# Exploring an antibody interface with a cyanobacterial DUF86 protein

The target was a DUF86 domain-containing protein from Cyanobacteriota: MQRDKEYILDILEAARKICNYTDGVTFKEFCANEEKQDAVIRRITIIGEATKRLSAEFRQNYPQIEWQEVAGMRDVVVHDYNRVNVRMVWDVVQQDIPQLMSVLTSLEE

The starting antibody Fv, numbered sequentially along each chain, was: VH: QVQLVESGPALVKPTQTLTLTCSFSGFSLSDVALYVSWIRQPPGKALEWLALIDSYDEKFYSSSLKTRLTISKDTSKSQVVLTMTNMDPVDTATYYCARALRQPYKPSLIIDLWGRGTLVTVSS VL: QPVLTQPPSASGTPGQRVTISCSGSSSNIGRNSVSWYQQVPGTAPKLLIYGDKKRPSGVPDRFSGSKSATSASLAISGLQSEDEADYYCAAWDYSRSERWVFGGGTKLTVL

Predicted starting complex, target first:
């Protein structure tokens, strides 16, 4: 319970960094930049790990969030032999991360 | 209101090229979460996926039919066009235009809205 | 043979529970969510179940979905005559150039 707030803040910080890393970046530019891809995937991994540490009680109280899918994002975007699905990373960044931030920010208040 | 409407010829002769237009309203393919797909159904038979196009102009085709299919879009006109070359009587089917949605955190798609379909008969 | 395998038919009487299976592989159902579509004869299909078990607005709670490993199941409890239709499962498949796959369909008859 007390640690859940710390994990939420960790998720939000990692999500903000993803948004900063990709601000003003086009899909074509993202596909050509492996260093940026790796930086984003590292933040996705941090989000997943922090999500796994949330209490079951906390997750049950907020069923509108797809906690299992959030926790497993890294495994979805990186497939066999650590190959990156760049399109999937991009879609997570553009669509899922902003929505996750919006929901989690409302919980802090 | 959100809808999709298929249009094109009801009758096509063997070897001709079929062109179908999907006109949609209530959404835009500038939305990166939305896709438009074509699916067909021969009379009395199962659904068969044909093609898909996304907001980035990435195109996906059924592997068995990809040499015969071309999908394109005009976002400003809210239209998606499918062409299918070398039509044969076995291609007689109802052709559906459909909207697909990306699922959060996954590459999975679902079809949440179907057009009414248009029957295309291929006959000499 | 379709990539997703469904029984070609199923039947039940009003009030009964009927299940329809969908067998796939690790490249489709094993990795991705399953959706189910209902098609009343003479009409376009409509979305019935998505995300393995979620119902869109307007779908009665007597329709339920489940998934285990590489198989999925649609259950219809309290069967009604209006449930007579064709039912299709679908999933995205990674085994080939990333493509959408449908099951062969199951014709449900309400006796």
């Amino acid at each position: 319970m007390q640690r859940d707030k710390e994990y939420i803040l960790d998720i939000l910080e990692a999500a903000r960094k993803i948004c900063n890393y990709t601000d003003g970046v086009t899909f074509k530019e993202f596909c050509a930049n492996e260093e940026k891809q790796d930086a984003v995937i590292r933040r996705i991994t941090i989000i997943g790990e922090a999500t796994k540490r949330l209490s079951a009680e906390f997750r049950q109280n907020y069923p509108q969030i797809e906690w299992q899918e959030v926790a497993g994002m890294r495994d979805v975007v990186v497939h066999d032999y650590n190959r990156v699905n760049v399109r999937m990373v991009w879609d997570v960044v553009q669509q899922d991360i902003p929505q996750l931030m919006s929901v989690l920010t409302s919980l802090e208040e | 209101q959100v809808q999709l409407v298929e249009s094109g010829p009801a009758l096509v002769k063997p070897t001709q090229t079929l062109t179908l237009t999907c006109s949609f309203s209530g959404f835009s393919l500038s939305d990166v979460a939305l896709y438009v797909s074509w699916i067909r159904q021969p009379p009395g038979k199962a659904l068969e996926w044909l093609a898909l196009i996304d907001s980035y102009d990435e195109k996906f085709y059924s592997s068995s039919l990809k040499t015969r299919l071309t999908i394109s879009k005009d976002t400003s006109k809210s239209q998606v066009v499918l062409t299918m070359t070398n039509m044969d009587p076995v291609d007689t089917a109802t052709y559906y235009c459909a909207r697909a949605l990306r699922q959060p955190y996954k590459p999975s798609l679902i079809i949440d809205l179907w057009g009414r379909g248009t029957l295309v008969t291929v006959s000499s | 043979q379709p990539v997703l395998t469904q029984p070609p038919s199923a039947s039940g009487t009003p009030g009964q529970r009927v299940t329809i299976s969908c067998s796939g592989s690790s490249s489709n159902i094993g990795r991705n969510s399953v959706s189910w579509y209902q098609q009343v004869p003479g009409t376009a299909p409509k979305l019935l179940i998505y995300g393995d078990k979620k119902r869109p607005s307007g779908v009665p709670d007597r329709f339920s979905g489940s998934k285990s490993a590489t198989s999925a199941s649609l259950a219809i409890s309290g069967l009604q005559s209006e449930d007579e239709a064709d039912y299709y499962c679908a999933a995205w498949d990674y085994s080939r150039s990333e493509r959408w796959v449908f099951g062969g369909g199951t014709k449900l008859t309400v006796l």

All structures and binding changes described here were computed rather than measured.

## Round 1: heavy Y105H

The replacement heavy Y105H made predicted binding far worse than that of the starting design, our first reference. Heavy Tyr105, in CDR-H3, had rested against target Glu66, Glu69, Val70, Met73 and Asp96, with a backbone hydrogen bond to Asp96. The histidine variant could not be placed reliably on the target. Its smaller, more polar ring may have suited the greasy valine and methionine poorly.

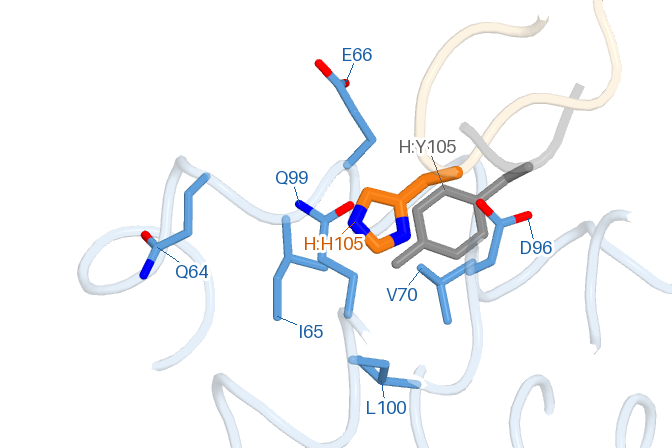
Heavy Y105H, with the old side chain in gray, the new one in orange, and target residues including Glu66, Val70 and Asp96 in blue. Dashes in these pictures mark polar contacts in a single prediction; some don't hold up in repeat predictions, and the text doesn't count them.

## Round 2: heavy Y105L

When heavy Y105L was made, predicted binding was poorer, though the drop was less severe than with histidine. Again, no dependable pose emerged. Leucine is hydrophobic but branched, so the site around target Val70 and Met73 probably favored a broad, flat ring as well as nonpolar character.

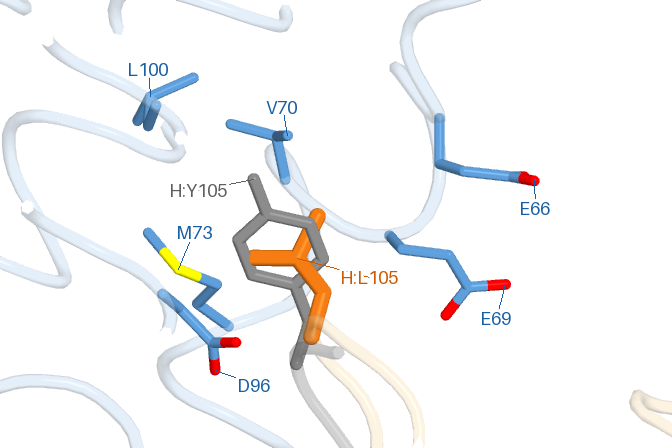
Heavy Y105L beside target Glu69, Val70, Met73 and Asp96.

## Round 3: heavy R102L and P104Y

Adding heavy R102L and P104Y weakened predicted binding greatly. In CDR-H3, heavy Arg102 had formed salt bridges with target Asp91 and Asp96, whereas heavy Pro104 only grazed Asp96. The variant's pose was uncertain. Leucine cannot pair with those acids, but exchanging a rigid proline for bulky tyrosine could also have disturbed the loop.

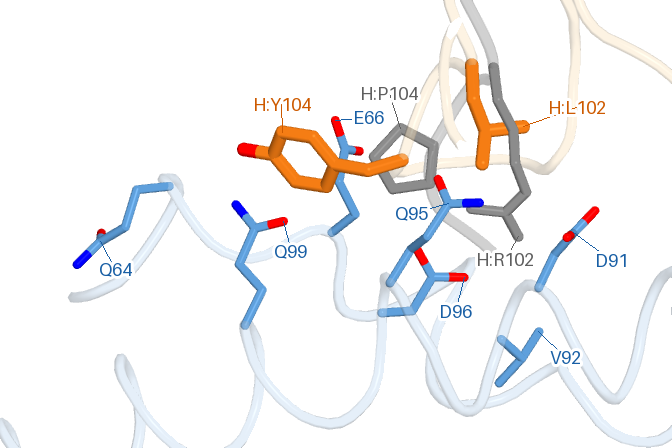
Heavy R102L and P104Y, laid onto the reference pose, near target Asp91, Gln95 and Asp96.

## Round 4: heavy Y56D

Predicted binding with heavy Y56D worsened sharply. Heavy Tyr56, in CDR-H2, had packed against target Phe27, Arg87 and Trp90 and hydrogen-bonded to Trp90. Aspartate left the model without a convincing complex. An acid might look attractive beside an arginine, but it evidently could not substitute for a ring that also reached the aromatic neighbors.

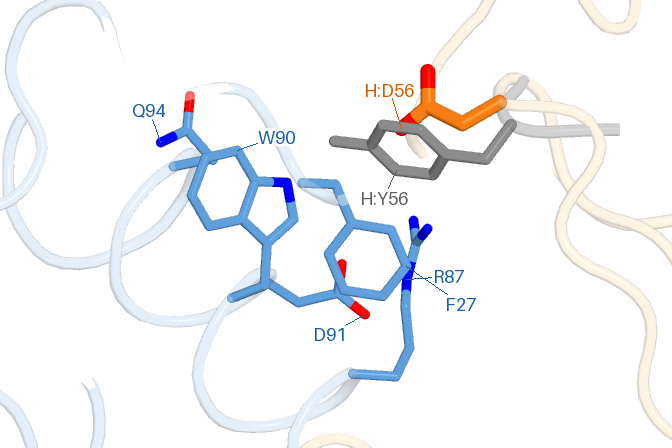
Heavy Y56D beside target Phe27, Arg87 and Trp90.

## Round 5: heavy Y105F

Heavy Y105F was predicted to enhance affinity, and this variant became the reference. Phenylalanine kept the packing against target Glu69, Val70, Met73 and Asp96, along with the backbone hydrogen bond, while the contact with Glu66 disappeared. The hydroxyl was therefore dispensable in the model. Removing it may have eased the burial of the ring, although the contacts alone did not explain the gain.

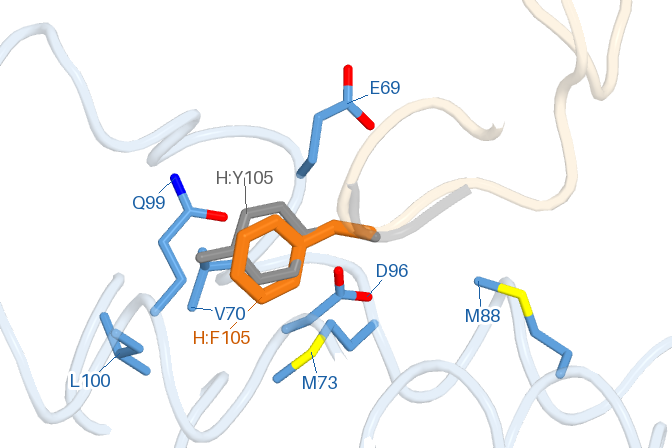
Heavy Y105F among target Glu69, Val70, Met73 and Asp96.

## Round 6: heavy F105Y and K106R, light R31N

Heavy F105Y and K106R with light R31N, when placed in the reference, seemed unfavorable to predicted binding. Heavy Tyr105 regained its contact with target Glu66, and heavy Arg106 preserved the lysine's salt bridge to Glu69. In CDR-L1, however, light Asn31 lost the arginine's salt bridge to target Asp80 and merely brushed Val76 and His79. That loss and the reversal of the previous round's gain could both have contributed.

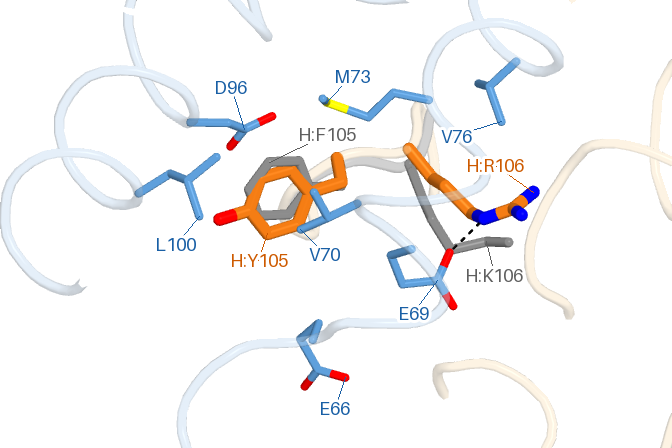
Heavy F105Y and K106R near target Glu66, Glu69, Val70 and Met73.

## Round 7: heavy R102Y and F105W, light Y94H

Together, heavy R102Y, heavy F105W and light Y94H made modelled binding much worse. No trustworthy pose was found. Heavy position 102 again lost the charge that paired with target Asp91 and Asp96, and tryptophan may have been too large for the site at Val70 and Met73. Light Tyr94, in CDR-L3, had only skimmed target His79 and Asn85. The individual effects could not be separated.

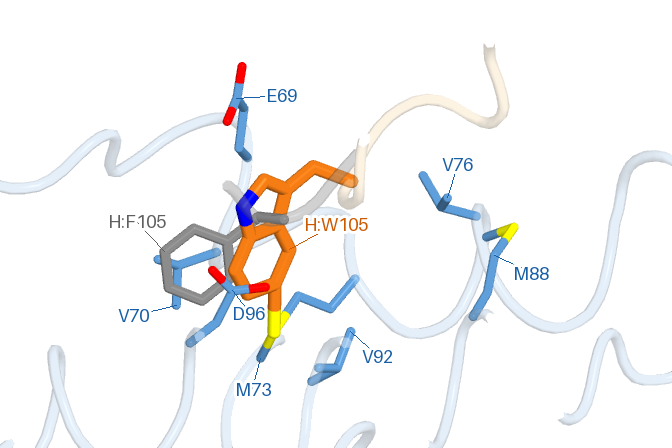
Heavy F105W near target Glu69, Val70, Met73 and Asp96.

## Round 8: heavy F105M, light K54R and E98T

With heavy F105M, light K54R and light E98T, binding was expected to be far poorer. The binder's placement became doubtful. Light Lys54, in CDR-L2, had paired with target Glu66, and arginine retained that charge; light Glu98, in CDR-L3, had made no consistent contact. Trading the heavy Phe105 ring for flexible methionine was a plausible cause, in keeping with the leucine result, but was not tested alone.

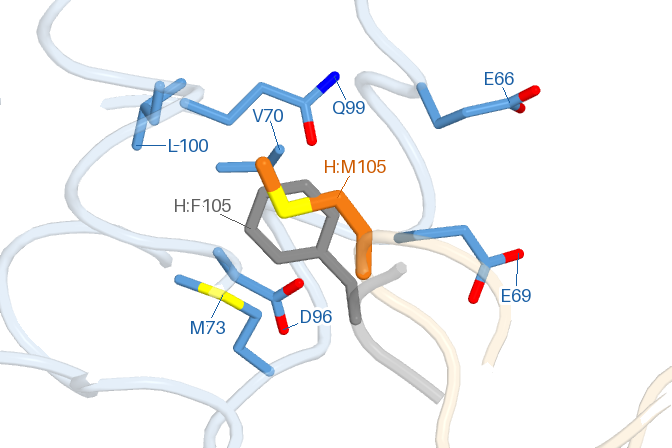
Heavy F105M beside target Glu69, Val70, Met73 and Asp96.

## Round 9: heavy D54N, E58D and P104S

Adding heavy D54N, E58D and P104S made predicted binding much weaker. Heavy Asp54 and Glu58, both in CDR-H2, had formed salt bridges with target Arg87. One was now neutral and the other shorter, and the model settled on no clear pose. Weaker pairing with Arg87 may have mattered, as may greater CDR-H3 flexibility without heavy Pro104, which had lightly touched target Asp96 and Gln99.

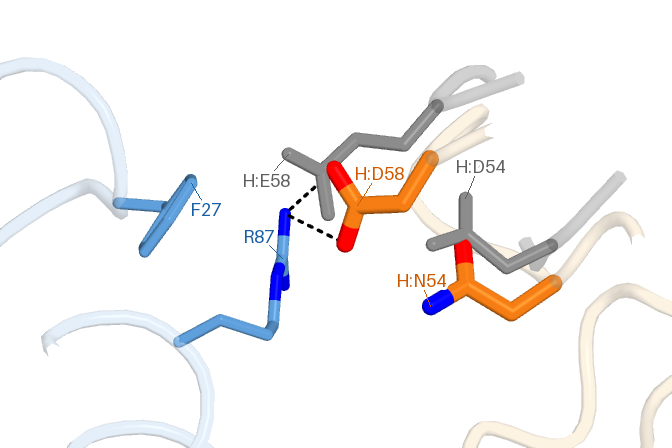
Heavy D54N and E58D near target Phe27 and Arg87.

## Round 10: heavy D54L and F105G

Predicted binding with heavy D54L and F105G fell steeply. Leucine removed a charged partner of target Arg87, while glycine removed the entire side chain that had covered Val70 and Met73. With both regions altered, the complex could not be modelled reliably, and either loss might have been responsible.

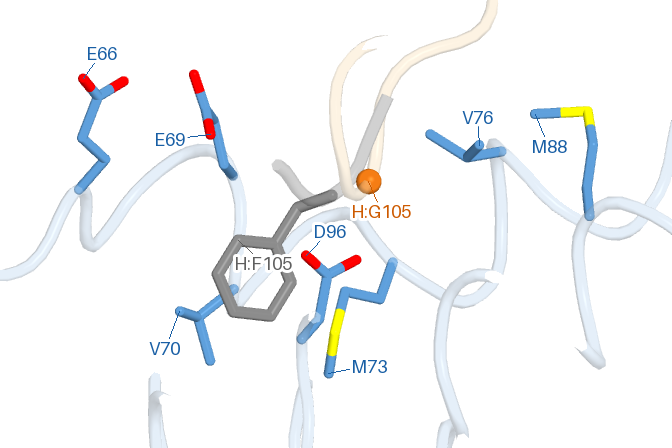
Heavy F105G near target Glu69, Val70, Met73 and Asp96.

## Round 11: heavy A33P and Y56F, light Y94G

The combination of heavy A33P, heavy Y56F and light Y94G was predicted to reduce affinity strongly. Its pose remained unresolved. Phenylalanine lacked the hydroxyl that heavy Tyr56 could offer target Trp90. Heavy Ala33, in CDR-H1, and light Tyr94 had made only glancing contacts, but proline restricts a backbone and glycine loosens it. Altered loop shapes were thus as plausible a cause as the missing hydrogen bond.

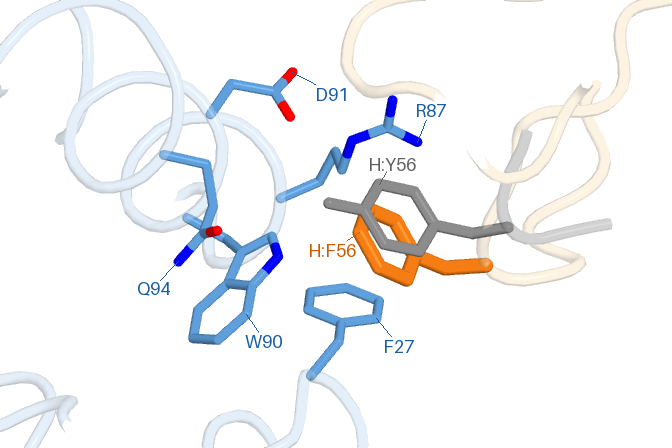
Heavy Y56F beside target Phe27, Arg87 and Trp90.

## Round 12: heavy Q103E and P107L

Heavy Q103E and P107L appeared favorable to predicted binding, and both entered the reference. Heavy position 103 made no lasting target contact before or after. Heavy Pro107 had packed against target Val76 and Met88; leucine also reached Val84 and Val89. Better filling of this hydrophobic patch was the likeliest explanation, though an indirect effect of the glutamate remained possible.

Contacts shifted elsewhere too. Heavy Val32 gained a backbone hydrogen bond to target Arg87 and stopped packing on Gln95. Heavy Tyr35 gained packing on Arg87 and a hydrogen bond to Asp91, while heavy Glu58 lost its salt bridge to Arg87.

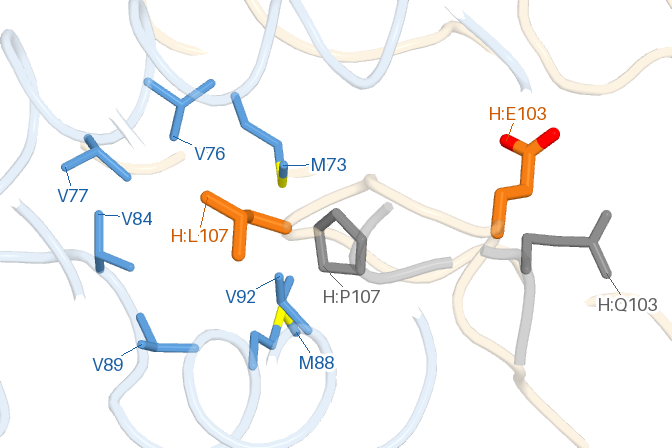
Heavy Q103E and P107L, with target Val76, Val84, Met88 and Val89.

## Round 13: heavy E58Y, F105Y and L107F

Heavy E58Y, F105Y and L107F made predicted binding better, and all were carried into the reference. Heavy Phe107 kept the leucine's contacts and added target Met73, Val77 and Val92. Heavy Tyr58 extended the glutamate's packing on target Phe27 to Asn85 and Arg87, and heavy Phe60 also came against Arg87. Heavy Tyr105 made the same contacts as phenylalanine had.

The broader aromatic packing probably outweighed the loss of the heavy Lys106 salt bridge to target Glu69 and the heavy Arg102 hydrogen bond to Gln95. No single replacement could be credited.

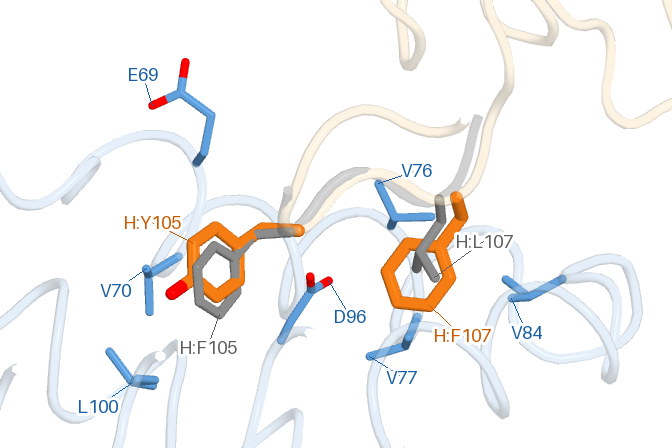
Heavy F105Y and L107F near target Val70, Val76, Val77 and Val84.

## Round 14: heavy Y35R

Once heavy Y35R was made, predicted binding was far poorer, so the reference stood. Heavy Tyr35, in CDR-H1, had hydrogen-bonded to target Arg87 and Asp91 and packed on Arg87. Arginine formed a salt bridge with Asp91 but gave up the Arg87 contacts, and heavy Val32 and Asp54 lost, respectively, a hydrogen bond and packing there. Positive charge so near Arg87 probably cost more than the new salt bridge returned.

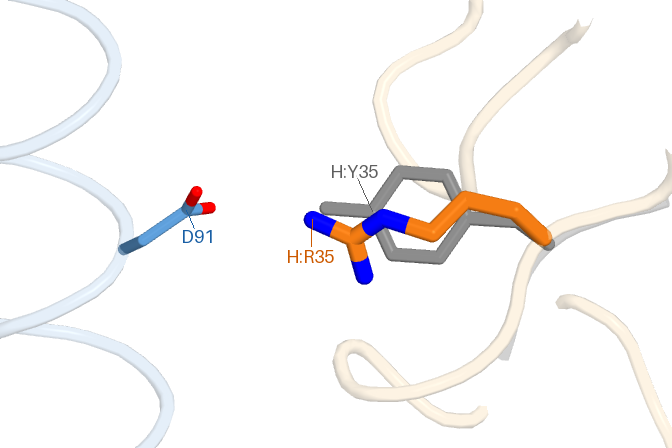
Heavy Y35R near target Asp91, with the previous binder laid onto the new pose.

## What the predictions favored

The best design came from round 13 and differed from the start by heavy E58Y, Q103E and P107F. It had a confidently modelled interface and far better predicted binding.

Its sequence was: VH: QVQLVESGPALVKPTQTLTLTCSFSGFSLSDVALYVSWIRQPPGKALEWLALIDSYDYKFYSSSLKTRLTISKDTSKSQVVLTMTNMDPVDTATYYCARALREPYKFSLIIDLWGRGTLVTVSS VL: QPVLTQPPSASGTPGQRVTISCSGSSSNIGRNSVSWYQQVPGTAPKLLIYGDKKRPSGVPDRFSGSKSATSASLAISGLQSEDEADYYCAAWDYSRSERWVFGGGTKLTVL

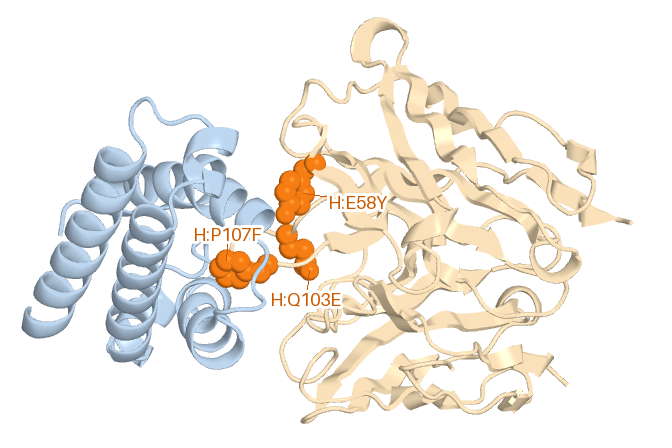
The final complex, with the target in pale blue, the binder in pale orange and side chains differing from the start as orange spheres.

The predictions favored a large hydrophobic side chain at heavy 107, against target Met73, Val76, Val77, Val84, Met88, Val89 and Val92. Beside it, heavy 105 needed phenylalanine or tyrosine over target Val70 and Met73.

Around target Arg87, they favored heavy Asp54 together with rings at heavy 35, 56, 58 and 60, with Tyr56 also engaging target Phe27 and Trp90. The best design retained positive charges facing the target's acids: heavy Arg102 at Asp91 and Asp96, light Arg31 at Asp80, and light Lys54 at Glu66. These charges were never tested singly.

The clearest things to avoid were histidine or leucine at heavy 105, aspartate at heavy 56 and arginine at heavy 35. At each of these positions, the model preferred a six-membered aromatic ring, even where a charged replacement had an opposite charge nearby.